The surface of the target covered by the binder is one face of a helix together with the loops beside it. The helix offers small apolar side chains flanked by polar and charged ones, and the loops add prolines, a glycine turn and an acidic residue. The target is a bacterial RidA family protein. The binder is a 94-residue minibinder of four helices, whose third and fourth helices lie against this surface. Structures and binding effects alike came from a prediction model; nothing here was measured at the bench.

Target sequence: MLDPKSVPLSPAIAAGDFLFLSGQIAFGPDGAMAGDDIASQTHQVFRNIQAVLATHGATLENVVNATVYLTDPEDFAAFNTVYADYFPGTPPARTTVIAGLLAGARVELTVIARQSSKDTASGPGM
Starting binder sequence: SKKGGKKITREEAREKFKELLEKVEEMMEEGASDEEVKEIAQELYDVVEAYDNPGKFFVKMVLKEFLENGLKADPKQALDVFKDFLEHIIEYLQ

Here is the predicted structure of the unmutated complex.
Amino acid sequence: MLDPKSVPLSPAIAAGDFLFLSGQIAFGPDGAMAGDDIASQTHQVFRNIQAVLATHGATLENVVNATVYLTDPEDFAAFNTVYADYFPGTPPARTTVIAGLLAGARVELTVIARQSSKDTASGPGM
Amino acid sequence: SKKGGKKITREEAREKFKELLEKVEEMMEEGASDEEVKEIAQELYDVVEAYDNPGKFFVKMVLKEFLENGLKADPKQALDVFKDFLEHIIEYLQ
Repeated sequence: MLDPKSVPLSPAIAAGDFLFLSGQIAFGPDGAMAGDDIASQTHQVFRNIQAVLATHGATLENVVNATVYLTDPEDFAAFNTVYADYFPGTPPARTTVIAGLLAGARVELTVIARQSSKDTASGPGM
Repeated sequence: SKKGGKKITREEAREKFKELLEKVEEMMEEGASDEEVKEIAQELYDVVEAYDNPGKFFVKMVLKEFLENGLKADPKQALDVFKDFLEHIIEYLQ
């Protein structure tokens, strides 16, 4: 059993214009897996990603790449329905694969965001 | 399960989280300075420390990032995160 303080990861790392996020699974702020269905878990994963992006002043509009891990191919359609709500414009580049996941998660999602894409000084530097 | 282990009870924690949620909602309506937002982050961090709840690792990690990095998000973005945390924790504690 891992001590949460001993896990060697950062929630996000900035490198150049890019922000690399650790993968997120659907542990909510209460420490519980958010439901046992793919839709509930996908919503919680996005809430977690948004919270981490916010610590760097970024939003989902900054996301340029997403890697999706699902445990069950039958979840693919329902996952996409929820996923699409978070990217109403042009979605990021994406890879989706089936994999075993930790802690009973049905989905894990990691993203790469771009913080200062050539926009004005109103970006991350303010 | 929590007998003899923590400084505050489940009901005390729930009440403190509800007070913080009201404060966050008022700040979202009226506006808040960076300092006020960081104060809320610290208050939320302290309640999460005082009540031994299973989600505290992620919540504390995010709150520490807000506190240590200066407020890179505008206040409204940070308050949205805090509101989401509070609503989910309060619901869990019901």

In the starting model, the binder's Phe58, Val62, Phe66, Val81 and Phe85 lined the apolar stripe of the target helix, around Ala51, Val52, Ala54 and Thr55. The binder's Gln77 hydrogen-bonded to the backbone of the target's Ala58, and its Val59, His88, Ile89 and Tyr92 sat by the loop holding the target's Pro29 and Asp30. This design was the first template.

The first variant carried two edits, Lys56 to Phe and Glu91 to Lys. Adding them to the binder was predicted to make binding tighter, and both entered the template. Lys56, in the loop before helix 3, had held no steady contact with the target; Phe56 lay against the target's Asp30. Position 91, on helix 4, touched nothing before or after. The added aromatic surface at 56 probably helped, though the edits were not separated.

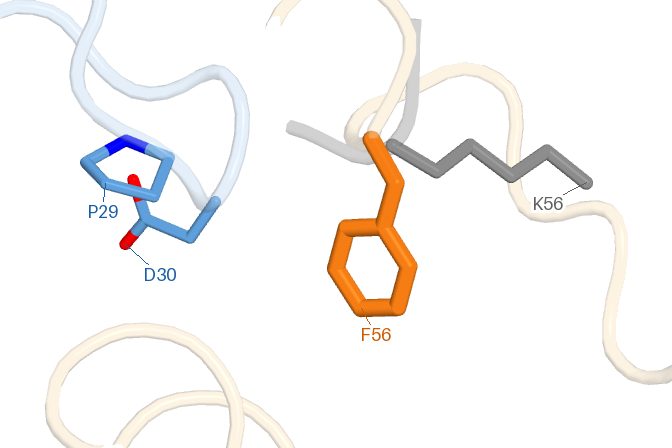
Close-up of Lys56 to Phe, with the old side chain in gray, the new one in orange and the target's Pro29 and Asp30 in blue. Here and below, any dashes link polar atoms that lie close in one sampled model; only those that persist from model to model count as bonds in the text.

Next came Asp84 to Glu with Tyr92 to Ala, both on helix 4. Entry: Asp84 to Glu plus Tyr92 to Ala — predicted effect: neutral for binding. The template stayed as it was. Asp84 had only grazed the target's Pro29 and Arg47, whereas Glu84 settled against Arg47. Ala92 kept just a trace of Tyr92's contact with the target's Asp30. A gain near Arg47 may have offset the lost aromatic ring, but the pair could not show this.

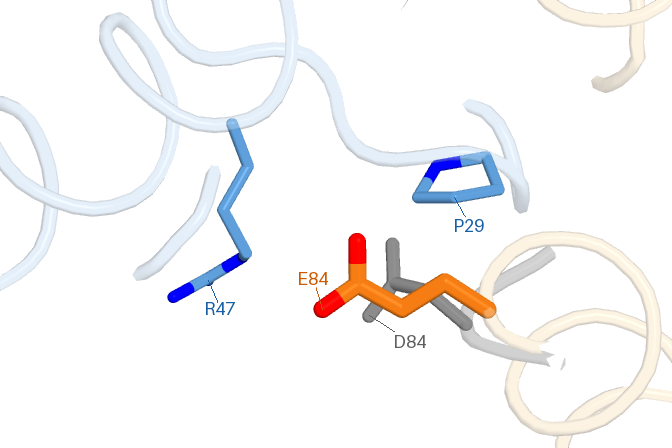
Close-up of Asp84 to Glu beside the target's Pro29 and Arg47.

Another variant paired Val59 to Ala, on helix 3, with Asp84 to Glu. The effect of the two edits on binding was predicted to be neutral, and neither was kept. Ala59 still rested on the target's Pro29, as Val59 had, and Glu84 again reached Arg47. The binder's Phe57 lost its contact with the target's Phe27. Pro29 seemed to need little apolar bulk from position 59.

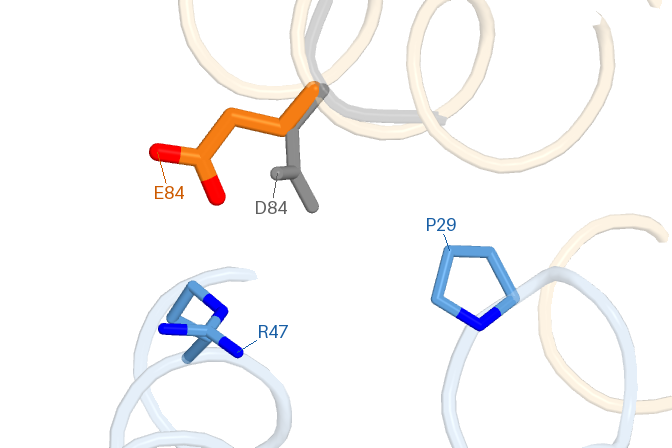
Close-up of Asp84 to Glu, drawn with the target's Pro29 and Arg47.

Phe57 to Leu and Phe58 to Leu changed two neighbors on helix 3. Adding both to the binder was expected to make binding weaker, so the template kept its two phenylalanines. Leu57 held the target's Pro4 but lost Phe27. Leu58 held Asn48 but lost Ala51 and Val52, which Phe58 had also covered. The hydrogen bond from the binder's Asn69 to the backbone of Thr55 disappeared too. Leucine probably offered too little surface here, with the blame shared between the two sites.

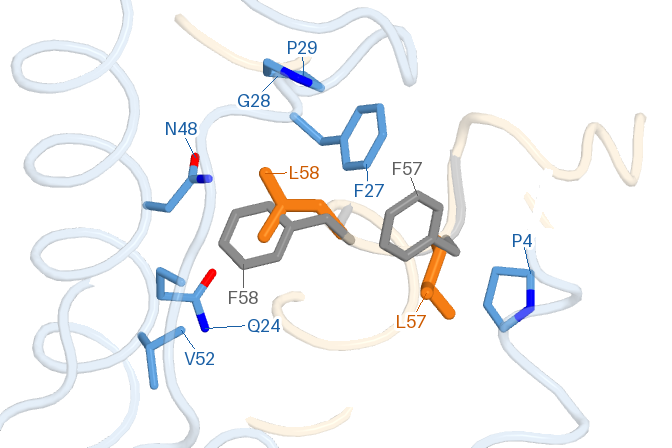
Close-up of Phe58 to Leu and Phe57 to Leu, with the target's Pro4, Gln24, Phe27, Gly28, Pro29, Asn48 and Val52.

The following variant combined Val59 to Arg on helix 3 with Phe85 to Ser on helix 4. Entry: Val59 to Arg plus Phe85 to Ser — predicted effect: strongly unfavorable for binding. The edits were dropped. In the template, Val59 lay on the target's Pro29, and Phe85 on Pro29 and Ala51. The model could not place the variant reliably, so its new contacts could not be read. A charge in one apolar contact and the loss of an aromatic ring from another likely both hurt.

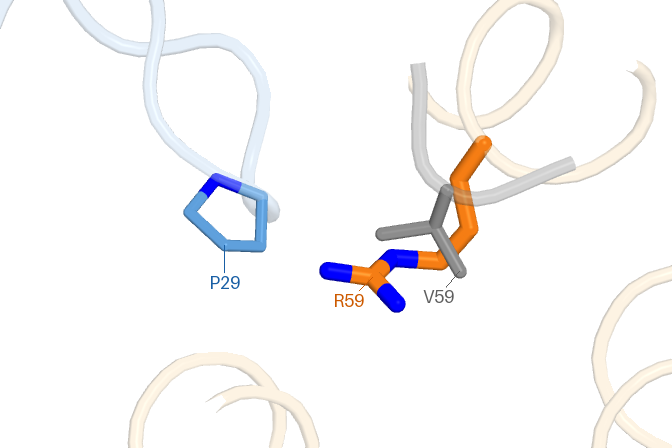
Close-up of Val59 to Arg near the target's Pro29, with the variant laid onto the earlier design's pose.

Three edits came together next: Phe56 to Met, Phe57 to Ala and Tyr92 to Phe. Their joint effect on binding was predicted to be negative, and the template was unchanged. Met56 gave up Phe56's contact with the target's Asp30 and only brushed Pro29. Ala57 kept Pro4 but lost Phe27. Phe92 stayed on Asp30, and the binder's Ile89 gained a contact with Pro29. The likeliest reason was lost aromatic surface at 56 and 57, in unknown proportion.

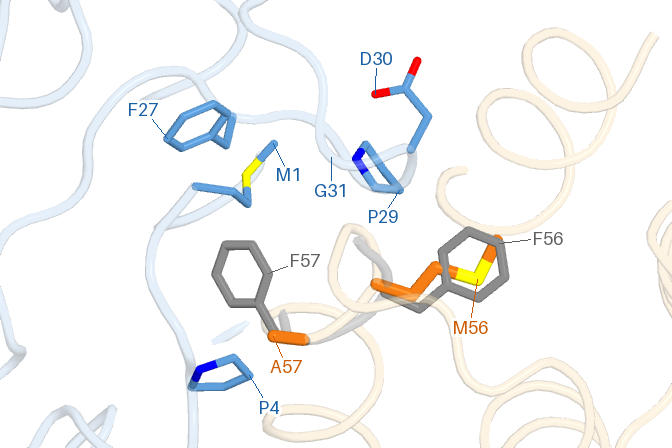
Close-up of Phe57 to Ala and Phe56 to Met, with the target's Met1, Pro4, Phe27, Pro29, Asp30 and Gly31.

Glu65 to Asp, on helix 3, was tried with Lys72 to Leu, in the loop before helix 4. Adding these edits was predicted to make binding weaker, and they were not carried forward. Glu65 had sat against the target's Pro11 and Thr55. Asp65 kept Pro11 and gained a hydrogen bond to His56, while Leu72 lost Lys72's light touches around that histidine. Contacts from the binder's Val62, Phe66 and Asn69 also went. One new polar bond apparently did not repay those losses.

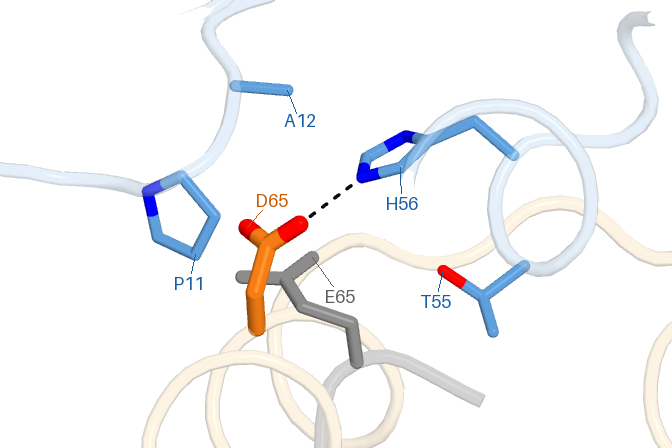
Close-up of Glu65 to Asp, with the target's Pro11, Ala12, Thr55 and His56.

Lys72 came up again, now to His, alongside Val81 to Gln on helix 4. Entry: Lys72 to His plus Val81 to Gln — predicted effect: strongly unfavorable for binding. The template kept Lys72 and Val81. Val81 had lain on the target's Ala51, while Lys72 had only skimmed the end of the helix. No dependable pose emerged for the variant. Putting a polar amide against Ala51 was a plausible cause, but the edit at 72 could not be cleared.

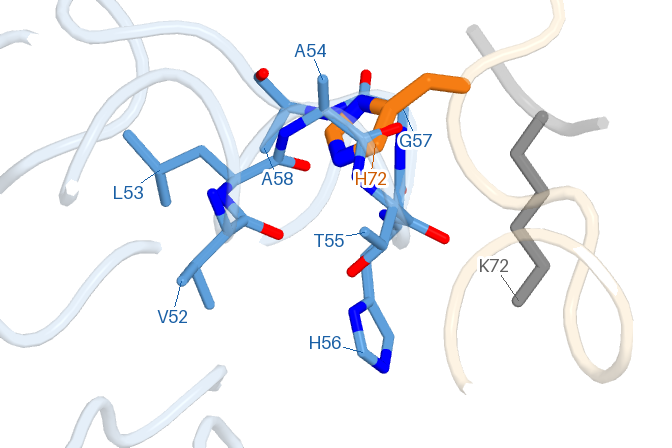
Close-up of Lys72 to His, laid onto the earlier design's pose, with the target's Val52, Leu53, Ala54, Thr55, His56, Gly57 and Ala58.

Ala73 to Asp, in the same loop, was joined by Asp84 to Glu. The combined effect on binding was predicted to be strongly negative, and both edits were set aside. Ala73 had rested on the target's Ala54; the variant's own placement was unreliable. Since Asp84 to Glu had twice appeared in neutral pairs, suspicion fell on the charge brought to Ala54 by Asp73.

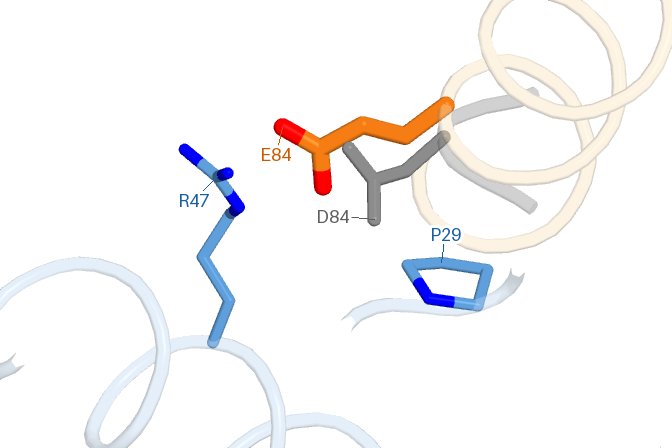
Close-up of Asp84 to Glu by the target's Pro29 and Arg47, with the variant laid onto the earlier design's pose.

Helix 3 then took three edits at once: Phe58 to Ala, Val59 to Asn and Asn69 to Thr. Adding them was predicted to make binding much weaker, and the template stood. Phe58 had covered the target's Asn48, Ala51 and Val52, Val59 had touched Pro29, and Asn69 had hydrogen-bonded to His56 and to the backbone of Thr55. The model gave no trustworthy arrangement afterward. Loss of the large ring at 58 may have weighed most, though nothing isolated it.

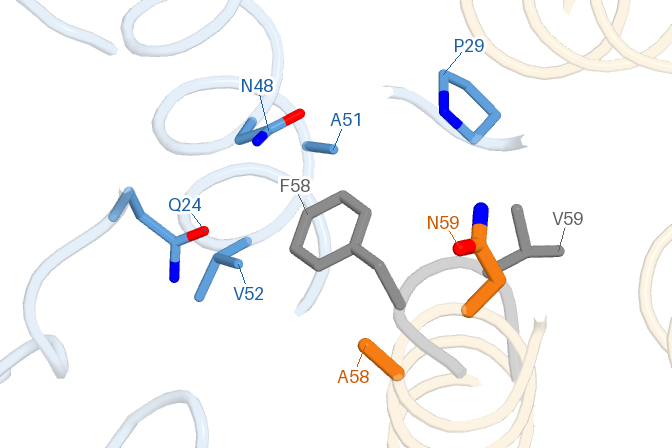
Close-up of Phe58 to Ala and Val59 to Asn, laid onto the earlier design's pose, with the target's Gln24, Pro29, Asn48, Ala51 and Val52.

Phe66 to Trp, late in helix 3, was paired with Ala73 to Gly. Entry: Phe66 to Trp plus Ala73 to Gly — predicted effect: strongly unfavorable for binding. Neither was adopted. Phe66 had filled the space over the target's Ala54 and Thr55, and Ala73 had also touched Ala54. With the variant's pose uncertain, the cause stayed open; the larger tryptophan may simply have been too big.

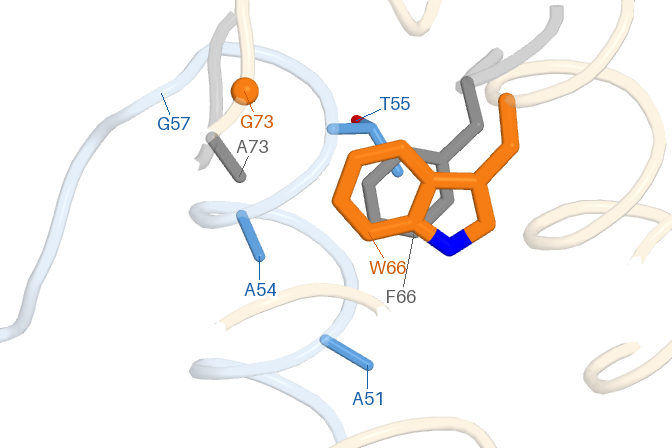
Close-up of Phe66 to Trp and Ala73 to Gly, with the target's Ala51, Ala54, Thr55 and Gly57.

Phe57 to Tyr, Val59 to Ala and Ile89 to Leu made up the next variant. The effect of the three on binding was predicted to be positive, and all became part of the template. Tyr57 kept the target's Pro4 but not Phe27, and Ala59 kept Pro29. Leu89 lay on Asp30, where Ile89 had only grazed Pro29, and the binder's His88 gained a hydrogen bond to Gln44. Glu65 lost Pro11. The new contacts along helix 4 may explain the gain, but no single edit could be credited.

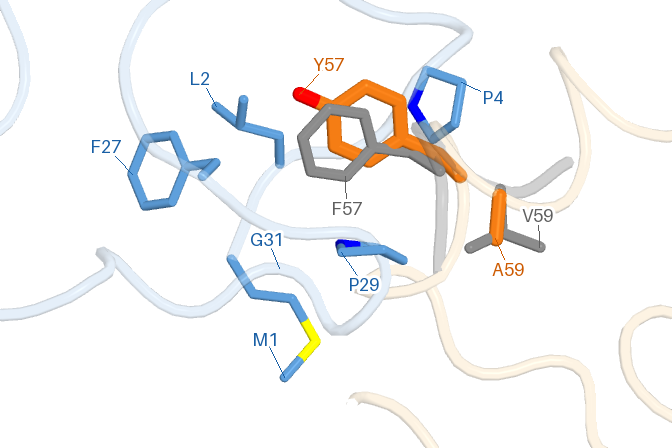
Close-up of Phe57 to Tyr and Val59 to Ala, with the target's Met1, Leu2, Pro4, Phe27, Pro29 and Gly31.

Lys38 to Leu, on helix 2, went in with Glu65 to Gln. Adding both was predicted to make binding tighter, and both were carried forward. Position 38 touched no target residue in either form. Gln65 rested on the target's Thr55 just as Glu65 had. The contacts therefore did not explain the improvement; shedding a charge at 65 while keeping the side chain's length was one possible reason.

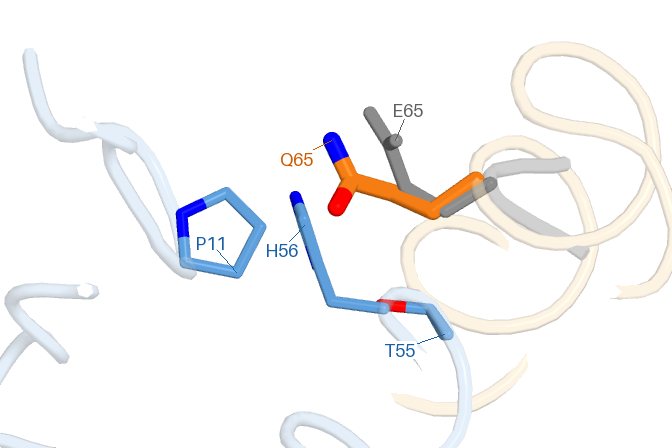
Close-up of Glu65 to Gln, with the target's Pro11, Thr55 and His56.

Glu30 to Asn, Val81 to Ile and Asp84 to Glu were then combined. Entry: Glu30 to Asn, Val81 to Ile and Asp84 to Glu — predicted effect: unfavorable for binding. All three were left out. Residue 30, on helix 1, was clear of the target, and Ile81 stayed on Ala51. Asp84 had by now formed a salt bridge with the target's Arg47; Glu84 kept it and added contacts with Pro29 and Gln44. The contact list looked richer, so it did not account for the loss.

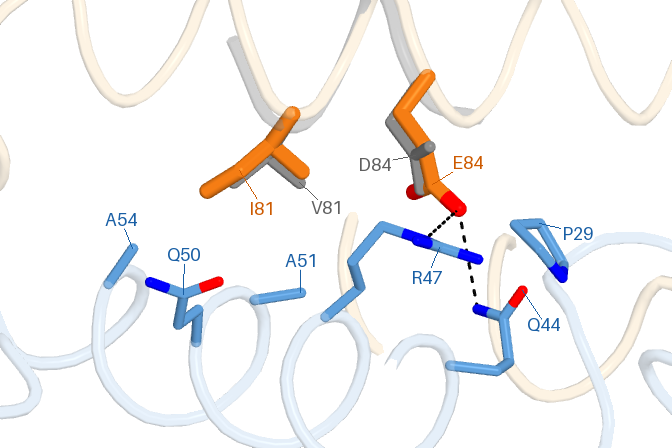
Close-up of Asp84 to Glu and Val81 to Ile, with the target's Pro29, Gln44, Arg47, Gln50, Ala51 and Ala54.

Val48 to Ile, on helix 2, accompanied His88 to Ala on helix 4. Their effect on binding was predicted to be strongly negative, and the template kept Val48 and His88. Val48 had no target contact, whereas His88 had lain on the target's Pro29 and Asp30 and hydrogen-bonded to Gln44. The variant could not be positioned with confidence. Alanine cannot replace histidine's polar, aromatic ring, a likely but unisolated cause.

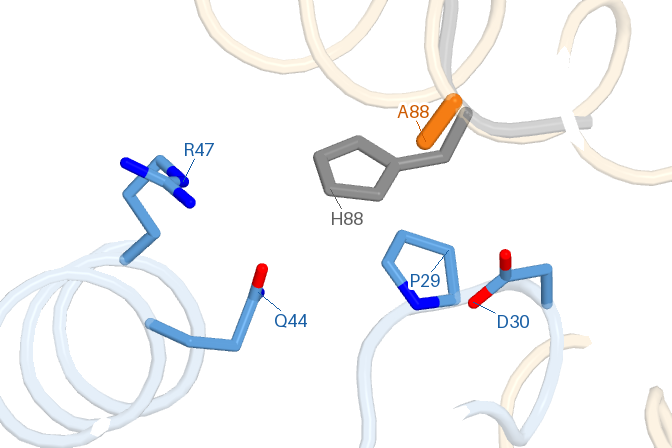
Close-up of His88 to Ala, laid onto the earlier design's pose, with the target's Pro29, Asp30, Gln44 and Arg47.

Lys23 to Arg and Glu30 to Asn both fell on helix 1. Adding them was predicted to make binding no different, and the template did not change. Neither position touched the target before or after, and Lys23 to Arg preserved the positive charge. That fit a helix lying away from the interface.

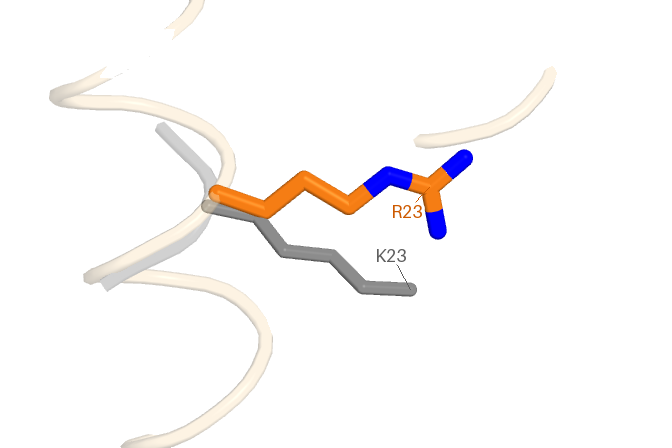
Close-up of Lys23 to Arg, where no target residue is close enough to be drawn.

The best design overall was the template that had gained Leu38 and Gln65. It was predicted to bind far better than the start, with a confident interface, and also carried Phe56, Tyr57, Ala59, Leu89 and Lys91.

Final binder sequence: SKKGGKKITREEAREKFKELLEKVEEMMEEGASDEEVLEIAQELYDVVEAYDNPGFYFAKMVLKQFLENGLKADPKQALDVFKDFLEHLIKYLQ

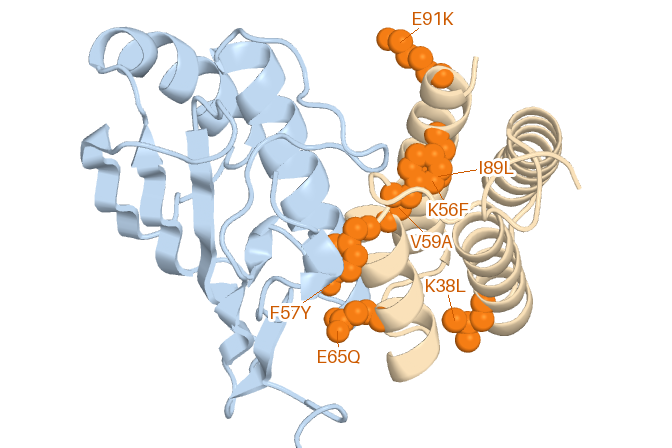
The whole final complex, with the target in pale blue, the binder in pale orange and the side chains that differ from the start as orange spheres.

Taken together, the predictions favored a binder that laid apolar side chains along the target's Ala51, Val52, Ala54 and Thr55. Phe58, Val62, Phe66, Val81 and Phe85 did this work. Variants that shrank Phe58 or Phe85, enlarged Phe66 or made position 81 polar all fared worse, though always with other edits alongside. Ala73 suited its small space by Ala54; Asp and Gly there both appeared in failing pairs. Near the target's Pro29, position 59 accepted a small apolar residue, while Arg and Asn belonged to poor combinations.

Aromatic residues were favored at 56 and 57, near Asp30 and Pro4, and leucine at 89 came in with a gain. Polar side chains mattered at the edges: Asn69 and Gln77 for the target's backbone, His88 for Gln44 and Asp84 for Arg47. Lengthening Asp84 to Glu never brought a predicted gain. At 65, Gln was the better-supported choice over Asp, and Lys72 was best left alone, both with the doubt that paired edits leave. The things to avoid were charge or polarity against the alanine stripe, lost aromatic surface at 56 to 58, and trust in contact counts alone.